Target, the RNA polymerase sigma-70 region 4 domain-containing protein from a Nitrospirota bacterium: MEEYKVFSEEEEEIYDREIYILMGKIKDGMHIDEACREISTDDPEMKQIIEDDILKIIIANLHYQQGMSLEDVAKELDIELQRVKETQKIMLEDVMHTLNEEGINGSSSGMTH

Starting binder, an antibody Fv with chains VH and VL, each numbered sequentially from its first residue: VH: QVQLVQSGAEVKKPGASVKVSCKASGYIFTFSSLHWVRQAPGQGLEWIGKIILLFNRTHFNQKFEDRATLTVDRSTSTVYMELSSLRSEDTAVYYCAKQFFDGLDYWGQGTTVTVSS VL: DIQMTQSPSSLSASVGDRVTITCRTSGNIDGWLAWYQQKPGKAPKLLIYNANTLEDAVPSRFSGSGSGTDYTLTISSLQPEDFATYYCQHGSYRSWTFGGGTKVEIK

The structures and binding effects described here are plausible, but all of them were computed and none was measured.

## Round 1: Y27F in VH

The predicted outcome of Y27F, a CDR-H1 swap in VH, for engagement of the target was a loss, so the baseline stayed as it was. Tyr27 had no steady contact with the target to begin with, and the swap removed only its hydroxyl. The model did not settle on a placement for Phe27, so the contacts leave this result unexplained.

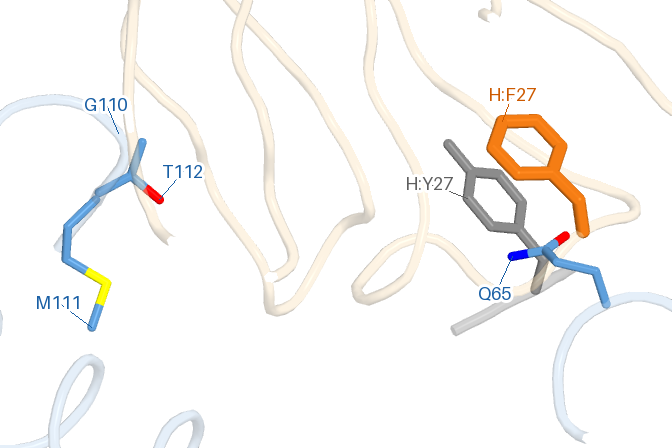
Close-up of Y27F in VH, with the old side chain gray, the new one orange and the target's residues, including Gln65 and Met111, blue. Each close-up shows one of several predicted models, with close polar atoms joined by dashes; only those that persist from model to model count as bonds in the text.

## Round 2: G31R in VL

Here was the call for G31R, in CDR-L1 of VL: predicted binding was down, and by a large margin. The baseline was kept. Gly31 made only slight contact with the target's Lys27. Arginine put a long, positively charged side chain near that positively charged lysine, and repulsion between the two probably hurt. The new side chain had no reliable modelled position, so this rests on charge alone.

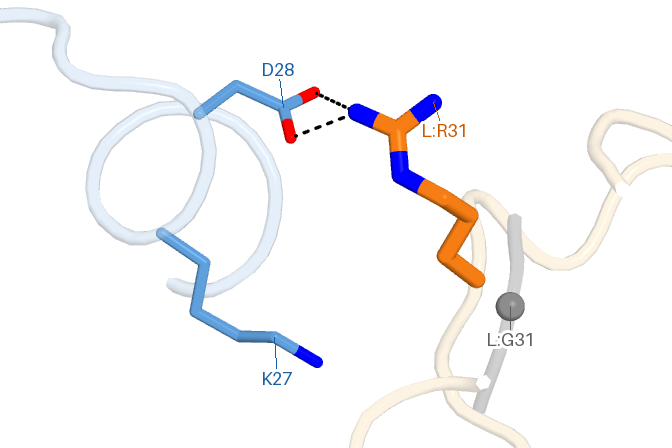
Close-up of G31R in VL, near the target's Lys27 and Asp28.

## Round 3: F55W in VH

With F55W applied to CDR-H2 of VH, binding was predicted to go down sharply, and the baseline was unchanged. Phe55 lay against the target's Asp53, Lys56 and Ile57, covering the greasy parts of all three. Tryptophan is also aromatic but clearly larger, and the likeliest reason for the loss is that the space there did not admit the extra bulk. No dependable pose emerged for Trp55, so its own contacts cannot be listed.

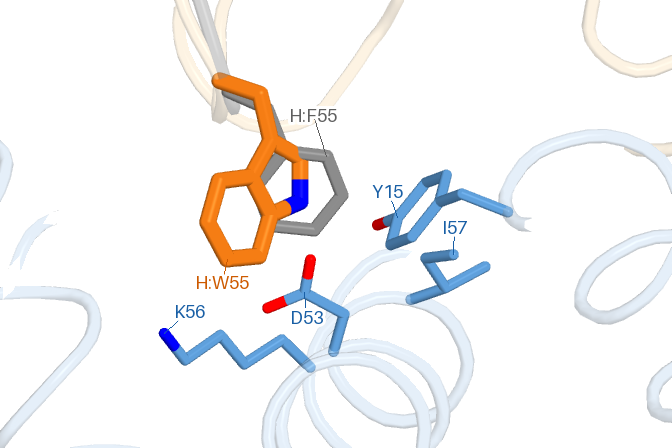
Close-up of F55W in VH, the variant laid onto the earlier design's pose, with the target's Asp53, Lys56 and Ile57.

## Round 4: S32G in VH

Relative to the baseline, S32G in CDR-H1 of VH was predicted to make the interaction with the target weaker, and it was not carried forward. Ser32 only grazed the target's Gln65. Glycine has no side chain, so even that small polar touch was given up, which may have contributed. The contact was so slight, and the variant's pose so uncertain, that the explanation is thin.

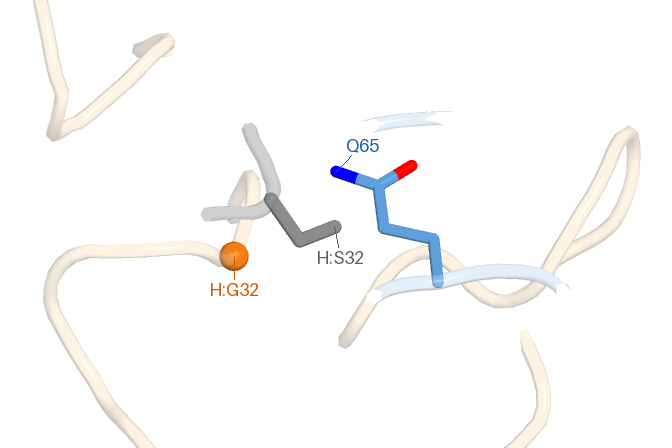
Close-up of S32G in VH, beside the target's Gln65.

## Round 5: I28D in VH

The predicted effect of I28D, in CDR-H1 of VH, on target engagement was a large improvement over the baseline, and the swap was carried forward. Ile28 had rested on the target's Tyr64, and Asp28 did the same. A polar side chain may simply suit the neighborhood of the tyrosine's hydroxyl better than a greasy one.

Other changes appeared at a distance. In VL, His90 gained a hydrogen bond to the target's Tyr20, Ser92 gained one to Asp16, and the backbone of Tyr93 gained another to Asp16. VH Arg57 lost its packing on the target's Tyr15. Asp28's own contact does not account for so large a gain.

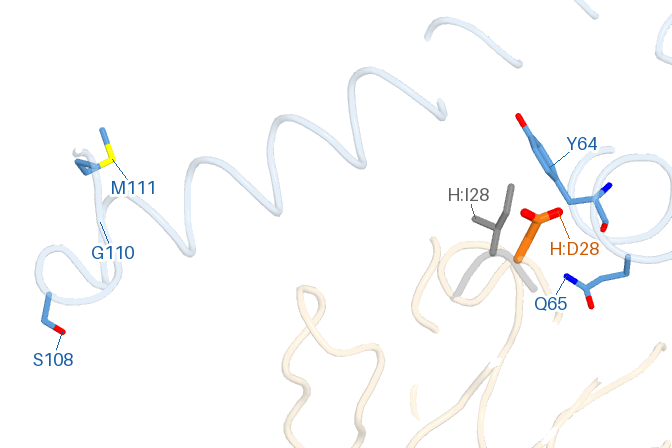
Close-up of I28D in VH, with the target's Tyr64 and Gln65 among the residues drawn.

## Round 6: L54W in VH

Once L54W was made in CDR-H2 of VH, the binder was predicted to grip the target far more loosely than the baseline did. The swap was dropped. Leu54 had packed on the target's Lys56, whereas Trp54 packed on Ala60 instead. Three contacts elsewhere vanished: VH Arg57 on the target's Phe7, VH Phe100 on Gln65, and the hydrogen bond from VL His90 to Tyr20. The large tryptophan probably could not be seated without disturbing its surroundings.

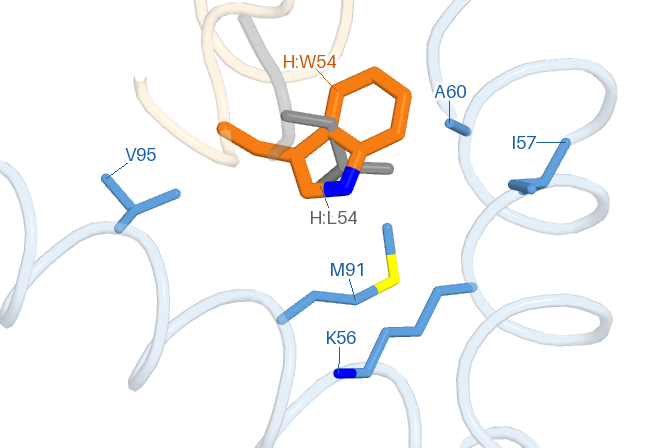
Close-up of L54W in VH, with the target's Lys56, Ile57 and Ala60 among the residues drawn.

## Round 7: D30N in VL

The predicted outcome of D30N, in CDR-L1 of VL, for engagement of the target was an improvement, and the swap joined the baseline. Residue 30 held the target's Lys27 through a backbone hydrogen bond both before and after. The swap removed a negative charge, which the nearby lysine should, if anything, have welcomed. Meanwhile VH Arg57 gained a hydrogen bond to the target's Tyr15 and a salt bridge with Asp53. Why a VL swap should accompany those gains is not clear from the contacts.

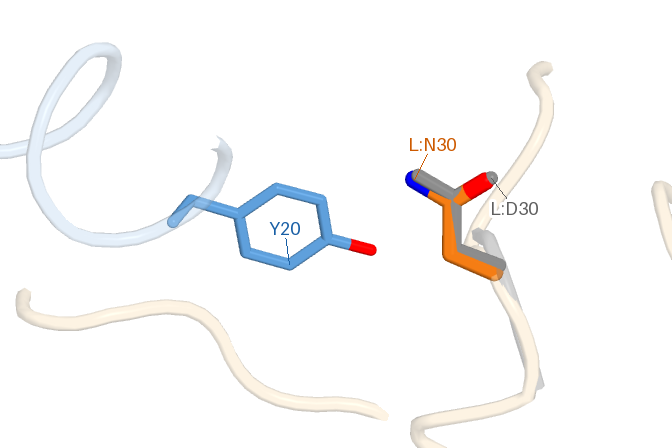
Close-up of D30N in VL, near the target's Tyr20.

## Round 8: F55L in VH

Here was the call for F55L, in CDR-H2 of VH: predicted binding was far down, and the baseline stayed. Phe55 still covered the target's Asp53, Lys56 and Ile57. Leucine is greasy too, but smaller and without a ring, so it probably covered less of that surface. Together with the loss seen for the larger tryptophan in round 3, this suggests that the site was matched to the size of phenylalanine. Leu55 had no trustworthy modelled pose.

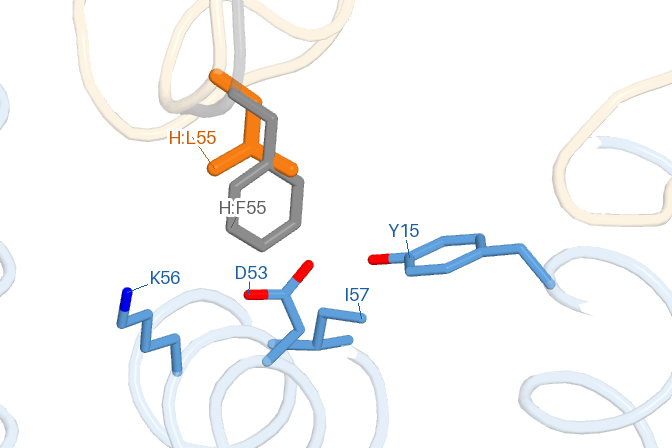
Close-up of F55L in VH, the variant laid onto the earlier design's pose, with the target's Asp53, Lys56 and Ile57.

## Round 9: D28G in VH

With D28G applied to CDR-H1 of VH, binding was predicted to go down by a large margin, so Asp28 stayed in the baseline. Asp28 had packed on the target's Tyr64, while Gly28 only skimmed Tyr64 and Gln65. With no side chain, it probably had too little to offer there. VH Arg57 also lost its hydrogen bond to Tyr15 and its salt bridge with Asp53, and VH Arg74 lost its packing on Thr98. New packing of VL Asn50 on Lys27 did not make up for this.

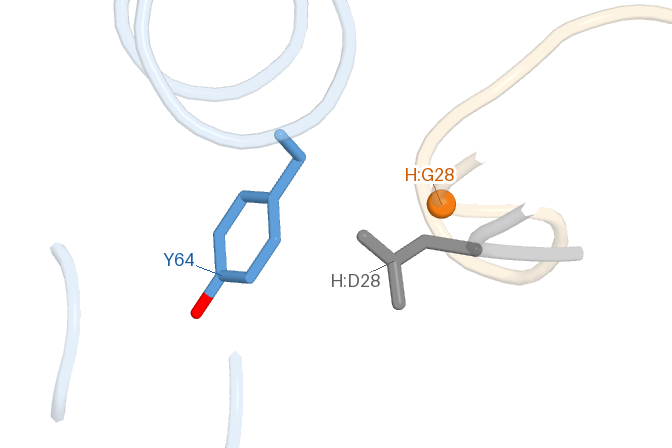
Close-up of D28G in VH, facing the target's Tyr64.

## Round 10: T30S and F100H in VH

Relative to the baseline, T30S in CDR-H1 and F100H in CDR-H3, both in VH, were together predicted to make the interaction neither stronger nor weaker. The baseline was kept. Ser30 packed on the target's Val95 just as Thr30 had. Phe100 had packed on Gln65, whereas His100 packed on Gln66 and formed a hydrogen bond to it. The polar gain may have offset the lost greasy surface, though the pair cannot show what each swap did alone.

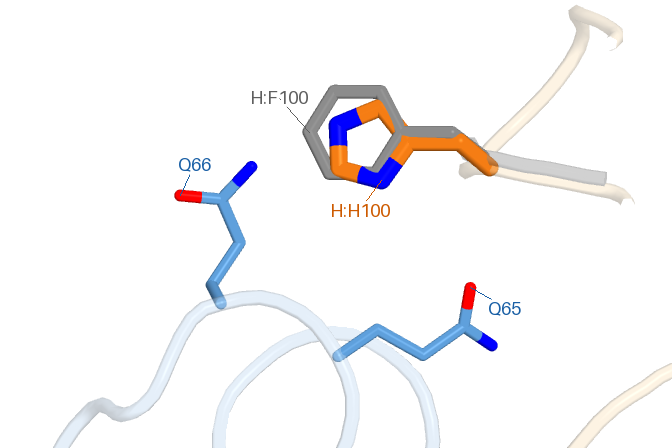
Close-up of F100H in VH, with the target's Gln65 and Gln66.

## Round 11: R94H in VL

The predicted effect of R94H, in CDR-L3 of VL, on target engagement was a large reduction, and the baseline was retained. Arg94 had formed a salt bridge with the target's Glu9, packed on Glu12 and Asp16, and made a backbone hydrogen bond to Asp16. His94 kept only packing on Asp16. Histidine is shorter and usually carries little positive charge, so it was probably a poor substitute beside so many acids. Hydrogen bonds to Asp16 from VL Ser92 and from the backbone of VL Tyr93 also disappeared.

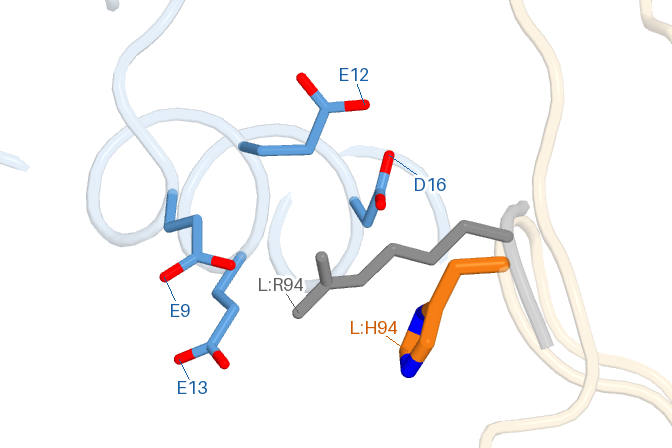
Close-up of R94H in VL, among the target's Glu9, Glu12, Glu13 and Asp16.

## Round 12: W32D and Y93E in VL

Once W32D in CDR-L1 and Y93E in CDR-L3 were made, both in VL, the binder was predicted to grip the target far more loosely than the baseline did. Neither was kept. Trp32 had spread over the target's Tyr20, Met23, Gly24 and Lys27. Asp32 packed only on Tyr20, adding a hydrogen bond to it and a salt bridge with Lys27.

Tyr93 had packed on Tyr15 and Asp16, with a backbone hydrogen bond to Asp16, whereas Glu93 set a negative charge close to that acid. Repulsion there probably contributed, but the swaps were not tested separately. VH Arg57 also changed partners, gaining a salt bridge with Asp16.

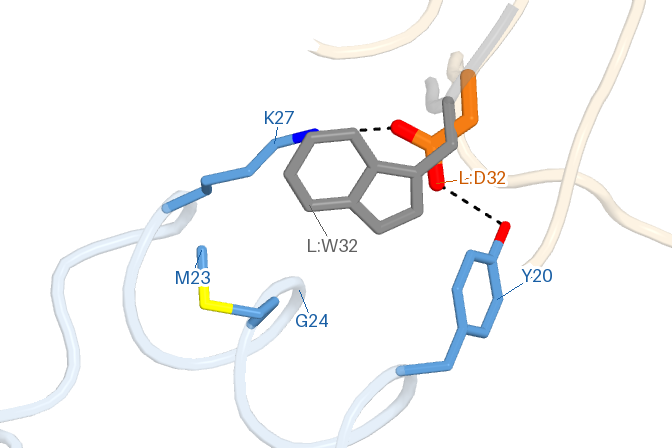
Close-up of W32D in VL, with the target's Tyr20, Met23, Gly24 and Lys27.

## Round 13: F100L and F101W in VH

The predicted outcome of F100L and F101W, neighbors in CDR-H3 of VH, for engagement of the target was an improvement, and both entered the baseline. Phe100 had packed on the target's Gln65, and Leu100 packed on Gln66. Phe101 had made only light contact with Asn61 and Gln66. Trp101 packed on Met23, Asn61 and Leu62, with a hydrogen bond to Gln66 and a backbone one to Asn61. The larger aromatic surface probably helped, although the pair was never split. Elsewhere in VH, Asp28 gained a backbone hydrogen bond to Gln65, and Leu54 gained packing on Ile57.

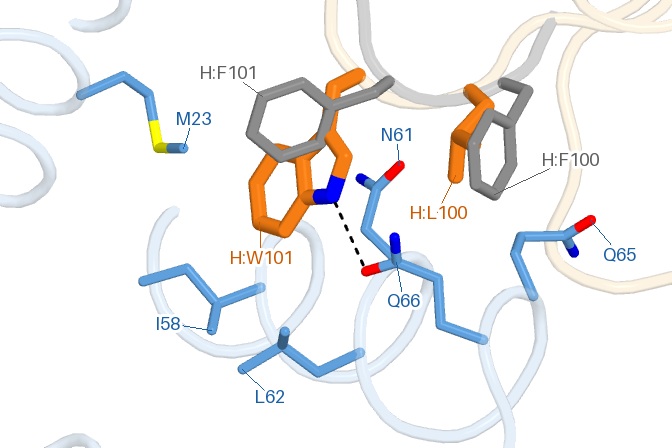
Close-up of F101W and F100L in VH, with the target's Met23, Asn61, Leu62 and Gln66 among the residues drawn.

## Round 14: L100I in VH

Here was the call for L100I, in CDR-H3 of VH: predicted binding was flat, and the baseline was left alone. Leu100 had packed on the target's Gln66, and Ile100 packed on both Gln65 and Gln66. The two side chains are equally greasy and nearly the same size, which probably explains the small effect. A new salt bridge between VH Arg57 and the target's Glu12 brought no predicted gain.

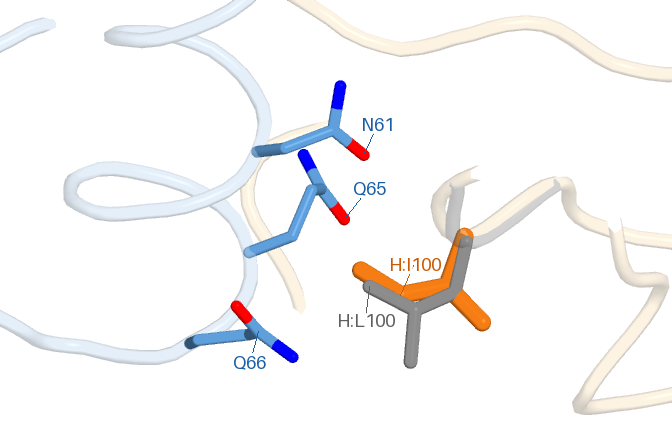
Close-up of L100I in VH, with the target's Asn61, Gln65 and Gln66.

## Round 15: S92F in VL

With S92F applied to CDR-L3 of VL, binding was predicted to stay about flat, so the baseline did not change. Ser92 had a hydrogen bond to the target's Asp16 and packed on Tyr20. Phe92 packed on Met23 instead, so greasy contact may have paid for the lost polar one. The backbone hydrogen bond from VL Tyr93 to Asp16 was lost, while VH Trp101 gained packing on Ile58.

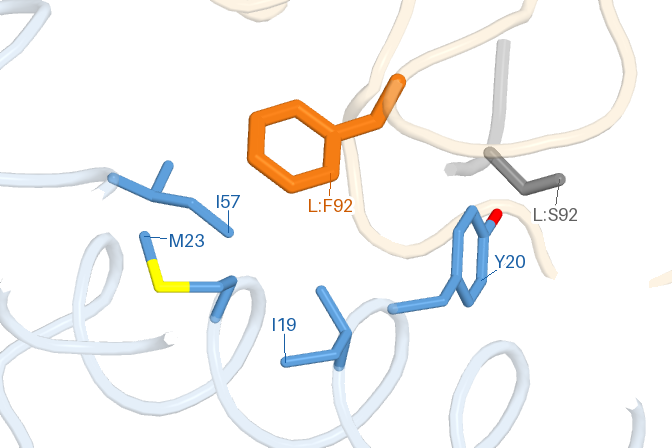
Close-up of S92F in VL, the old binder laid onto the new pose, with the target's Tyr20 and Met23 among the residues drawn.

## Round 16: W101F in VH and W32Y in VL

Relative to the baseline, W101F in CDR-H3 of VH and W32Y in CDR-L1 of VL were together predicted to make the interaction weaker, and neither was adopted. Phe101 kept packing on the target's Asn61 and Leu62 and packed on Gln66, but lost Met23 and both hydrogen bonds. Tyr32 kept Tyr20, Gly24 and Lys27, lost Met23, and gained hydrogen bonds to the backbone of Tyr20 and Gly24. Both new rings were smaller, and lost surface is the likely cause, though neither swap can be blamed alone.

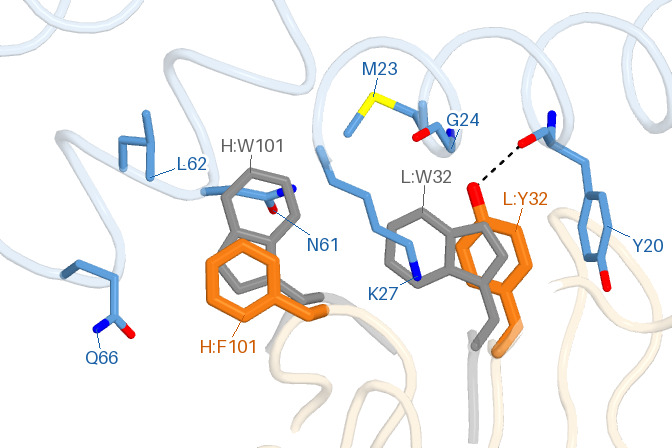
Close-up of W32Y in VL and W101F in VH, with the target's Tyr20, Met23, Asn61 and Gln66 among the residues drawn.

## The best design

The best design overall was the one set in round 13, carrying I28D, F100L and F101W in VH and D30N in VL. It was predicted to bind far better than the starting binder: VH: QVQLVQSGAEVKKPGASVKVSCKASGYDFTFSSLHWVRQAPGQGLEWIGKIILLFNRTHFNQKFEDRATLTVDRSTSTVYMELSSLRSEDTAVYYCAKQLWDGLDYWGQGTTVTVSS VL: DIQMTQSPSSLSASVGDRVTITCRTSGNINGWLAWYQQKPGKAPKLLIYNANTLEDAVPSRFSGSGSGTDYTLTISSLQPEDFATYYCQHGSYRSWTFGGGTKVEIK

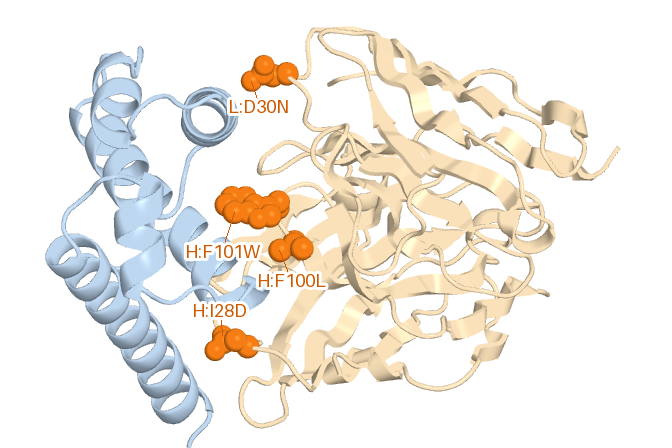
The whole final complex, with the target pale blue, the binder pale orange and the side chains that differ from the start shown as orange spheres.

## What this target wants from a binder

The predictions favored a close greasy fit in CDR-H2. VH position 55 wanted phenylalanine, since both a larger and a smaller side chain lost heavily, and position 54 wanted leucine rather than bulky tryptophan. In CDR-H1, position 28 favored aspartate over both isoleucine and glycine.

In CDR-H3, tryptophan at 101 looked best for reaching Met23, Asn61 and Leu62, though it was only ever tested alongside other swaps. Position 100 was forgiving: leucine and isoleucine scored alike, and histidine for phenylalanine, paired with T30S, was also neutral.

On the VL side, the target's Glu9, Glu12, Glu13 and Asp16 called for positive charge, and arginine at 94 supplied it. Acids facing this patch are best avoided, with the caution that Y93E was tested only as part of a pair. A broad aromatic at 32 was favored on similarly paired evidence. Position 31, near Lys27, was no place for arginine, while position 30 preferred asparagine to aspartate for reasons the contacts do not show. Position 92 accepted either serine or phenylalanine.